Biochemist: A tyrosine sits on one helix of our site, on a bacterial ArsR family regulatory protein from Alphaproteobacteria.

The target is: MADPDTDPGQGPGGADIDDLAAVYRALGHPARLRILTELAARSQACCGEIVDVLPLAQSTVSQHLQVLKDAGLLTCDVRGRTCCYRLSETAITRAEGLSADLMQRLASSAGVGCRKGIEGKSMETSE

The starting minibinder is: PSPEEKAERIIKTAKRLEKKFGRGFRAFFDGIILANPDLSEDEKFEILKLLGELFEAIRKRRKKN

Structural biologist: Every structure and outcome here is computed, with nothing measured in an assay. Each variant faces the baseline, the best design so far.

Biochemist: Take binder phenylalanine 25 to serine with isoleucine 58 to leucine. Phe25, on helix 2, covers target Tyr24, Leu27, Ala95, Glu96 and Ser99; Ile58, on helix 3, meets target Leu87 and Ile92. Is that an improvement?

Structural biologist: No, a predicted regression, with no reliable placement on the target. Lost aromatic packing may matter, but the swaps cannot be separated.

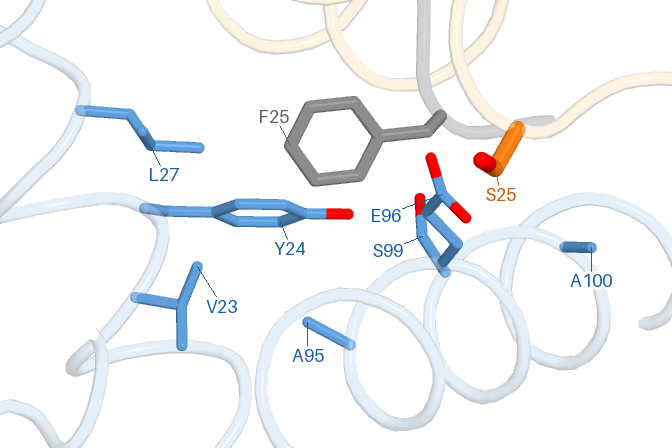
Phenylalanine 25 to serine, old side chain gray and new orange, with target residues including Tyr24 and Leu27 in blue. Dashes in these pictures mark polar contacts in a single prediction; the discussion ignores those that don't recur across predictions.

Biochemist: On binder helix 3, Leu51 touches target Leu33. Would leucine 51 to alanine compromise the hold?

Structural biologist: Unlikely; the predicted hold tightens greatly, making this the baseline. Alanine still reaches Leu33, and binder Phe28 gains target Ser99. Less bulk may let the helices settle better.

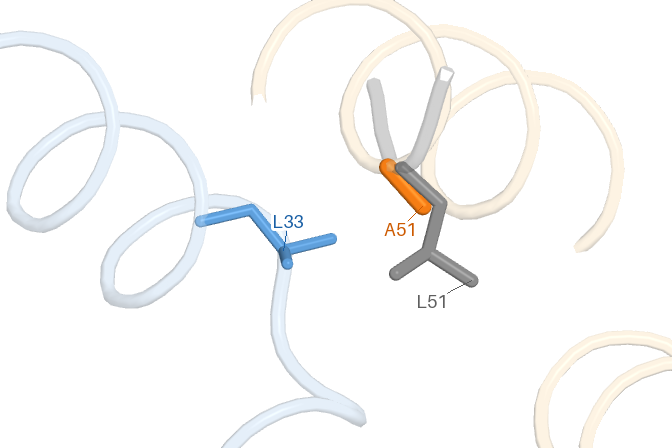
Leucine 51 to alanine, beside target Leu33.

Biochemist: Binder Ile11, on helix 1, has no lasting target contact. Does isoleucine 11 to glutamate bind less well?

Structural biologist: No, it is predicted to bind far better, and is carried forward. Glu11 has no steady target partner either, but the binder shifts: its Phe25 leaves target Val23, Tyr24 and Leu27, its Phe28 gains Leu27 and Ala95, and its Ala27 gains Ser99. The effect seems indirect.

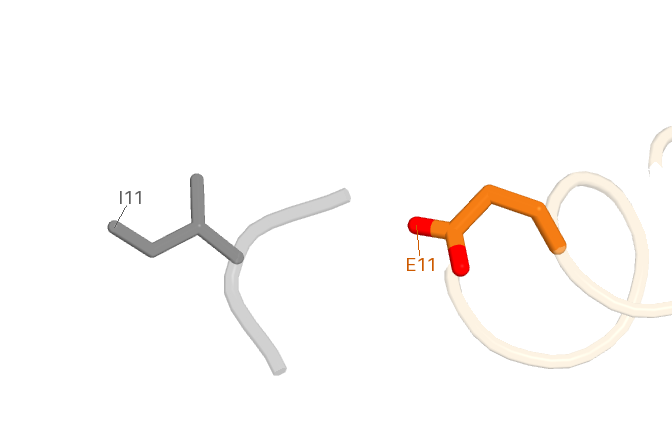
Isoleucine 11 to glutamate, old binder overlaid on the new pose, with no target residue nearby.

Biochemist: Binder Phe28 now rests on target Leu27, Ala95 and Glu96. Does phenylalanine 28 to alanine make a better binder?

Structural biologist: No, a far worse one in the model. Alanine reaches only target Tyr24, and the binder shifts, returning its Phe25 to the patch it had left. Probably a methyl cannot fill this hydrophobic space.

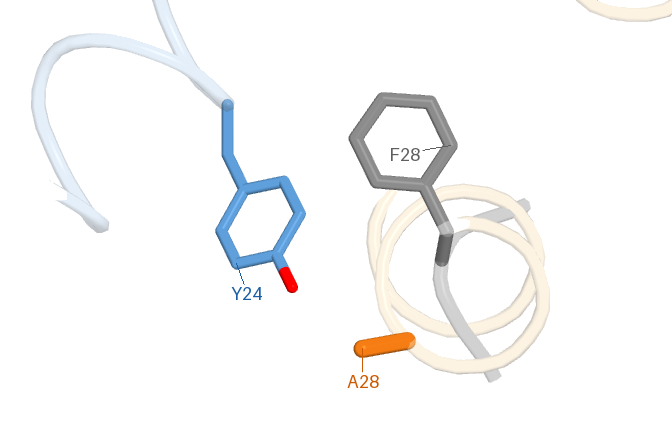
Phenylalanine 28 to alanine near target Tyr24, old binder overlaid on the new pose.

Biochemist: The binder's loop residue Asn36 hydrogen-bonds to target Tyr24's backbone and touches Gly28; binder Arg61 meets target Ala40. Do asparagine 36 to tryptophan and arginine 61 to asparagine improve complementarity?

Structural biologist: No, predicted binding worsens sharply. Tryptophan keeps both contacts and adds target Arg25, while Asn61 hydrogen-bonds to target Glu89. Some packing on target Pro30 and Ile92 disappears, but the cause is unclear.

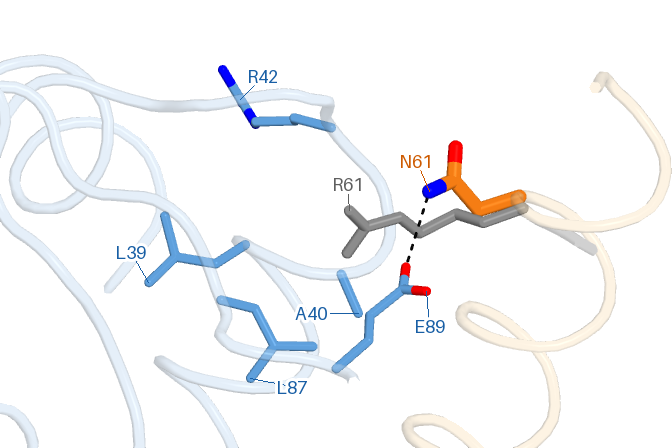
Arginine 61 to asparagine, near target Ala40 and Glu89.

Biochemist: Binder Ile32 lies against target Tyr24 and Leu27, and binder Glu53 grazes target Thr37. Is isoleucine 32 to tryptophan with glutamate 53 to leucine an improvement?

Structural biologist: No, a large predicted regression. The pose shifts and tryptophan trades target Leu27 for Arg25, while leucine stays peripheral. The ring may be too bulky, though neither swap is isolated.

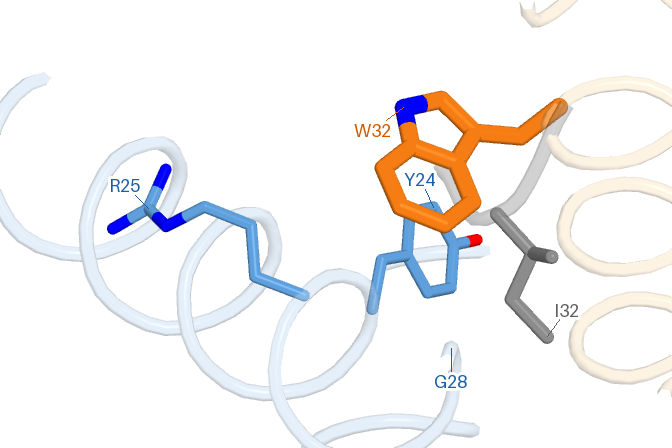
Isoleucine 32 to tryptophan near target Tyr24 and Arg25, old binder overlaid on the new pose.

Biochemist: Would phenylalanine 28 to leucine, at target Leu27, Ala95 and Glu96, plus glutamate 53 to arginine, beside target Thr37, loosen the hold?

Structural biologist: Unlikely; the modelled hold tightens, and both join the baseline. Leu28 fits against target Tyr24, Leu27 and Ala95, while Arg53 only skims Thr37. Leucine may suit that hydrophobic patch better, but the credit belongs to the pair.

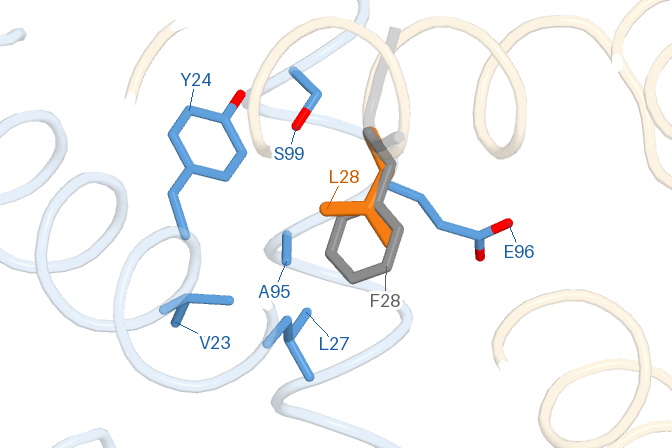
Phenylalanine 28 to leucine, among target Tyr24, Leu27 and Ala95.

Biochemist: Binder Asp30, on helix 2, brushes target Met103. Does aspartate 30 to methionine bind less well?

Structural biologist: No, about as well, by prediction. Methionine hardly reaches Met103 either, so presumably buries little. The baseline stays.

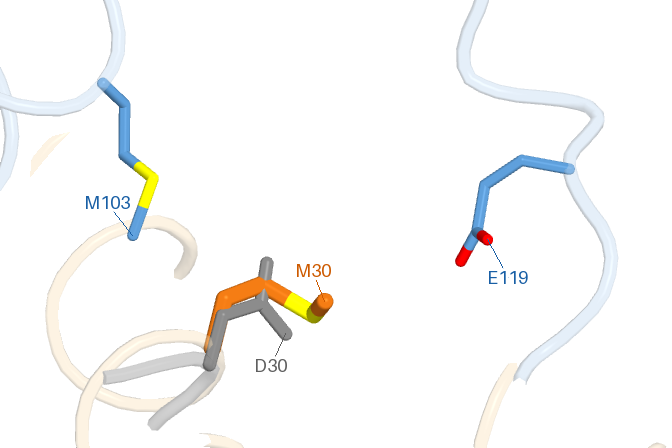
Aspartate 30 to methionine, with target Met103 and Glu119.

Biochemist: Binder Gly31 scarcely meets target Tyr24 and Met103. Does glycine 31 to tyrosine make a better binder?

Structural biologist: No, it is predicted to be much the same, and is not kept. The ring contacts target Tyr24, Ser99, Leu102, Met103 and Leu106, but binder Leu28 loses target Ala95. Gains and losses may cancel.

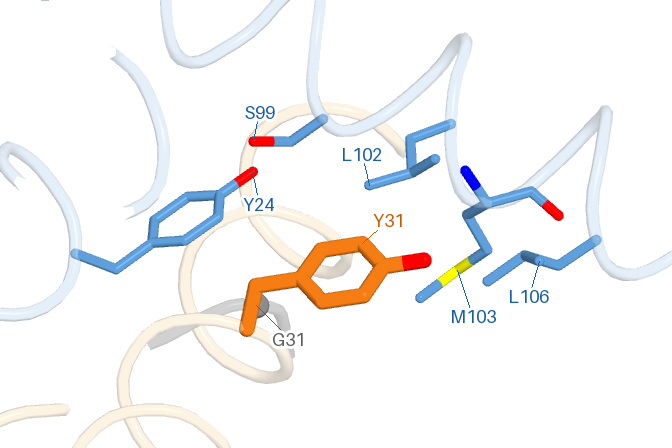
Glycine 31 to tyrosine, near target Tyr24, Leu102 and Met103.

Biochemist: Binder Ala27 sits against target Ser99 and Ala100; binder Ala57 grazes target Thr37 and Ala40. Do alanine 27 to isoleucine and alanine 57 to isoleucine improve the fit?

Structural biologist: No, computed binding worsens. Ile27 meets target Ser99 and Met103, and Ile57 meets Ala40 and Ala41, but binder Leu28 loses target Leu27. Added bulk may prop the surfaces apart.

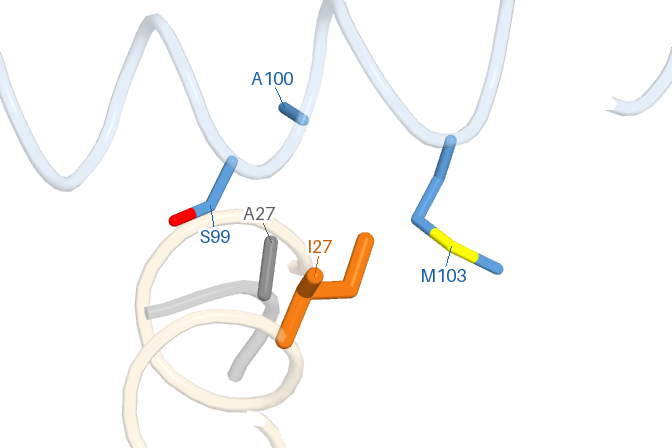
Alanine 27 to isoleucine, with target Ser99, Ala100 and Met103.

Biochemist: Binder Gly24, on helix 2, just reaches target Glu96. Is glycine 24 to alanine an improvement?

Structural biologist: No, predicted binding is neither better nor worse. The methyl rests on Glu96, apparently adding little, so glycine stays.

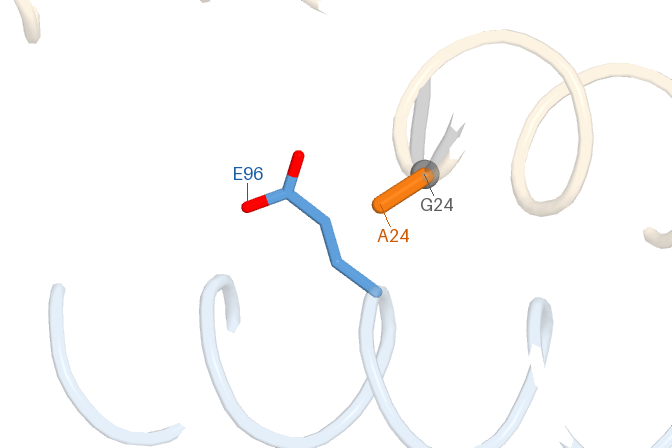
Glycine 24 to alanine, beside target Glu96.

Biochemist: Would glycine 24 to isoleucine, beside that same glutamate, compromise the hold?

Structural biologist: Unlikely; the expected hold is similar, and the baseline stands. Isoleucine touches target Glu96 and Ala100, and binder Arg61 gains hydrogen bonds to the target backbone, perhaps offset by packing lost at target Ala95 and Ile92.

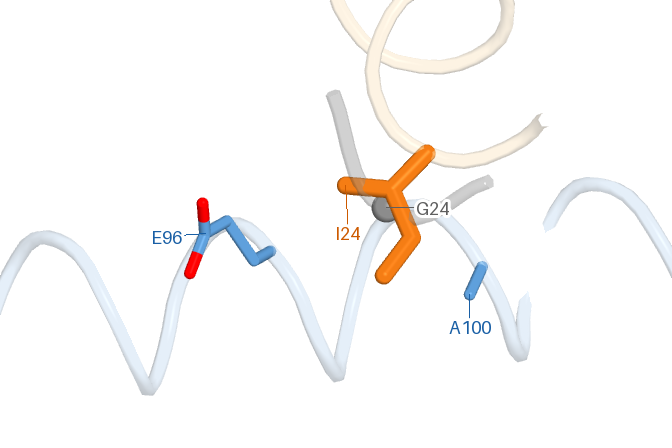
Glycine 24 to isoleucine, with target Glu96 and Ala100.

Biochemist: Consider alanine 27 to lysine, at target Ser99 and Ala100, with leucine 28 to phenylalanine, at target Tyr24, Leu27 and Ala95. Does that variant bind less well?

Structural biologist: Yes, far less well in the prediction. Lysine meets target Ser99 and Met103, phenylalanine adds Val23 and Glu96, and binder Arg62 loses its salt bridge to target Glu89. Phe28 is tolerated in earlier baselines, so lysine or the combination may crowd this spot.

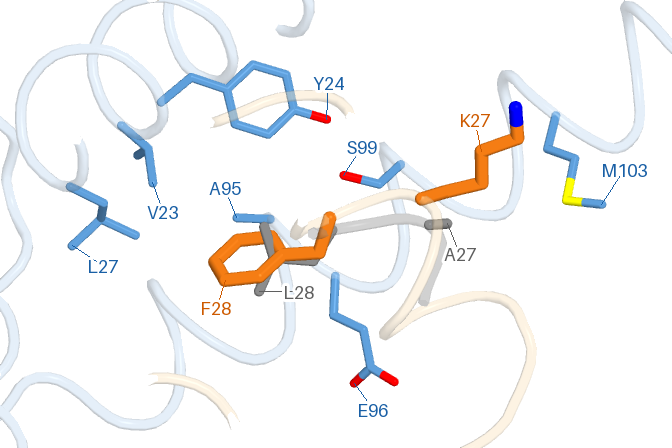
Alanine 27 to lysine and leucine 28 to phenylalanine, near target Tyr24, Leu27 and Ser99.

Biochemist: On that same hydrophobic patch, does leucine 28 to glycine make a better binder?

Structural biologist: No, the model gives a far worse one. Glycine only brushes target Tyr24, the pose shifts, and binder Ile32 loses target Leu27. As with alanine, the space probably goes unfilled.

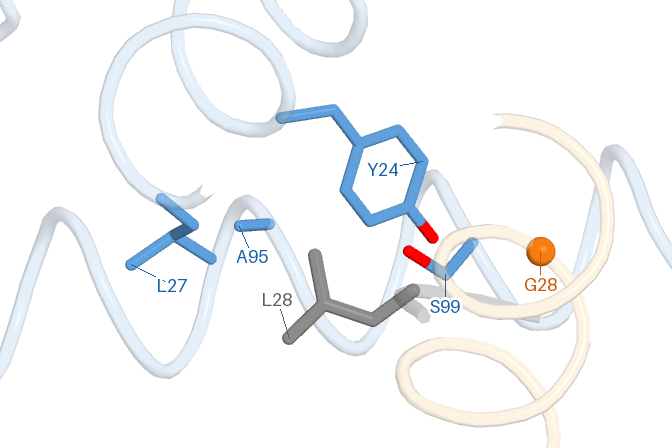
Leucine 28 to glycine, near target Tyr24, Leu27 and Ala95.

Biochemist: Binder Arg53 skims target Thr37, and binder Phe55 covers target Ile92 and Glu96. Do arginine 53 to alanine and phenylalanine 55 to tyrosine improve complementarity?

Structural biologist: No, predicted binding is essentially unchanged, and neither is kept. Tyrosine retains the packing and hydrogen-bonds to Glu96, perhaps merely replacing water. Alanine stays peripheral, suggesting the arginine is dispensable.

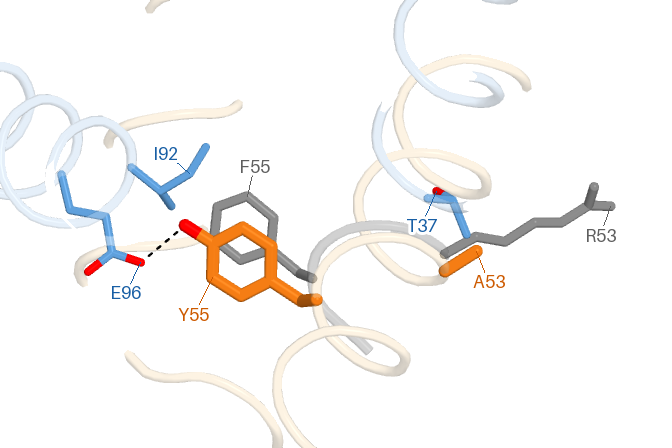
Arginine 53 to alanine and phenylalanine 55 to tyrosine, with target Thr37, Ile92 and Glu96.

Biochemist: Is leucine 54 to isoleucine, against target Leu36, with alanine 57 to proline, near target Thr37 and Ala40, an improvement?

Structural biologist: No, a large predicted regression, without a trustworthy pose. Proline probably disrupts binder helix 3, though isoleucine's branching could contribute.

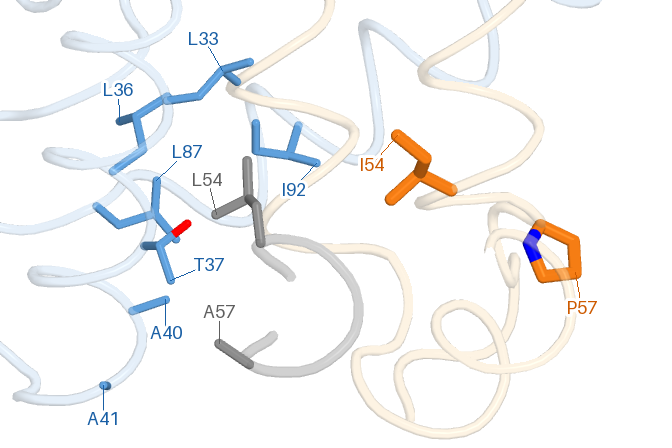
Leucine 54 to isoleucine and alanine 57 to proline, overlaid on the earlier pose near target Leu36 and Ala40.

Biochemist: Would glycine 24 to aspartate, where the binder grazes target Glu96, weaken the hold?

Structural biologist: Unlikely; the computed hold is about the same, and glycine stays. Aspartate touches Glu96 despite their like charges, suggesting a tolerant, exposed edge.

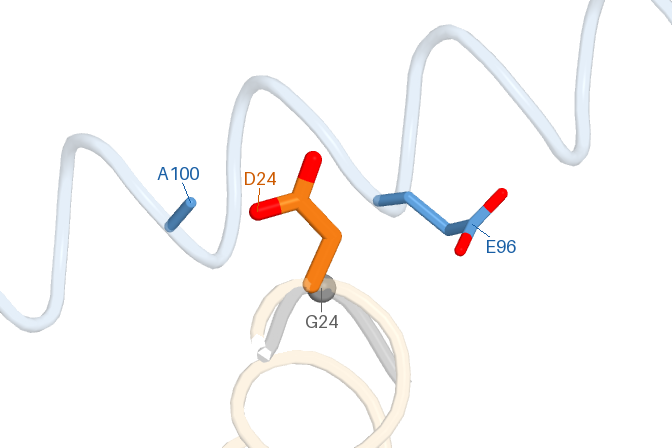
Glycine 24 to aspartate, with target Glu96 and Ala100.

Biochemist: Does aspartate 30 to tyrosine, where the binder brushes target Met103, bind less well than the baseline?

Structural biologist: Yes, far less well, by prediction. Tyrosine finds no steady target partner, the pose shifts, and binder Ala27 and Leu28 lose packing. The contacts don't explain why methionine is tolerated and tyrosine is not.

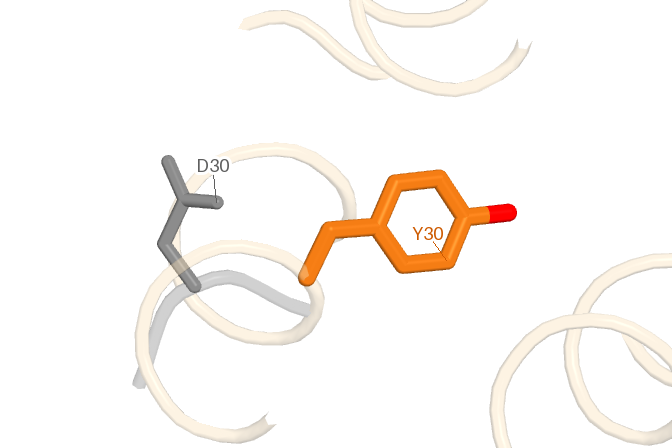
Aspartate 30 to tyrosine, old binder overlaid on the new pose, with no target residue nearby.

Biochemist: Which design comes out best?

Structural biologist: The one combining leucine 51 to alanine, isoleucine 11 to glutamate, phenylalanine 28 to leucine and glutamate 53 to arginine. It has a confidently modelled interface and is predicted to bind far better than the start.

Its sequence is: PSPEEKAERIEKTAKRLEKKFGRGFRALFDGIILANPDLSEDEKFEILKLAGRLFEAIRKRRKKN

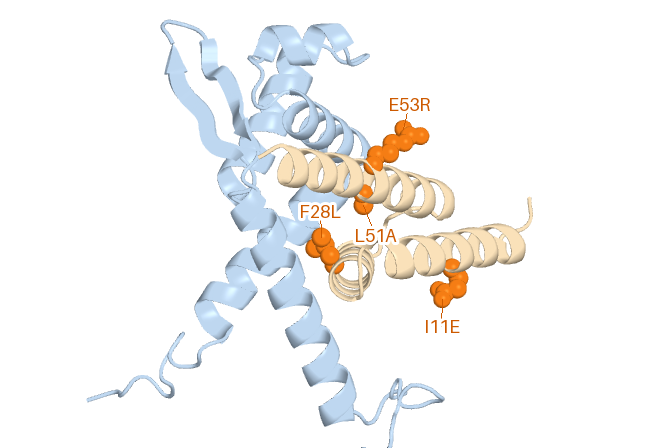
The final complex, target pale blue and binder pale orange, with changed side chains as orange spheres.

Biochemist: So what does this target want from a binder?

Structural biologist: The predictions favor two helices with hydrophobic faces. On helix 2, medium aliphatic Leu28 and Ile32 cover target Tyr24 and Leu27, with small Ala27 against target Ser99 and Ala100. In the following loop, Asn36 bonds to target Tyr24's backbone.

On helix 3, Ile47, Leu50 and Leu54 cover target Pro30, Leu33 and Leu36, while Phe55 and Ile58 meet target Ile92. Salt bridges flank them, from binder Glu46 to target Arg34 and from binder Arg61 and Arg62 to target Glu89.

The predictions also favor a small residue at binder position 51 and glutamate at 11, while extra contacts from 24 or 31 bring no clear gain. They disfavor tiny residues at 28 and tyrosine at 30 and, judging only from paired swaps, bulk at 27 or 32 and proline within helix 3.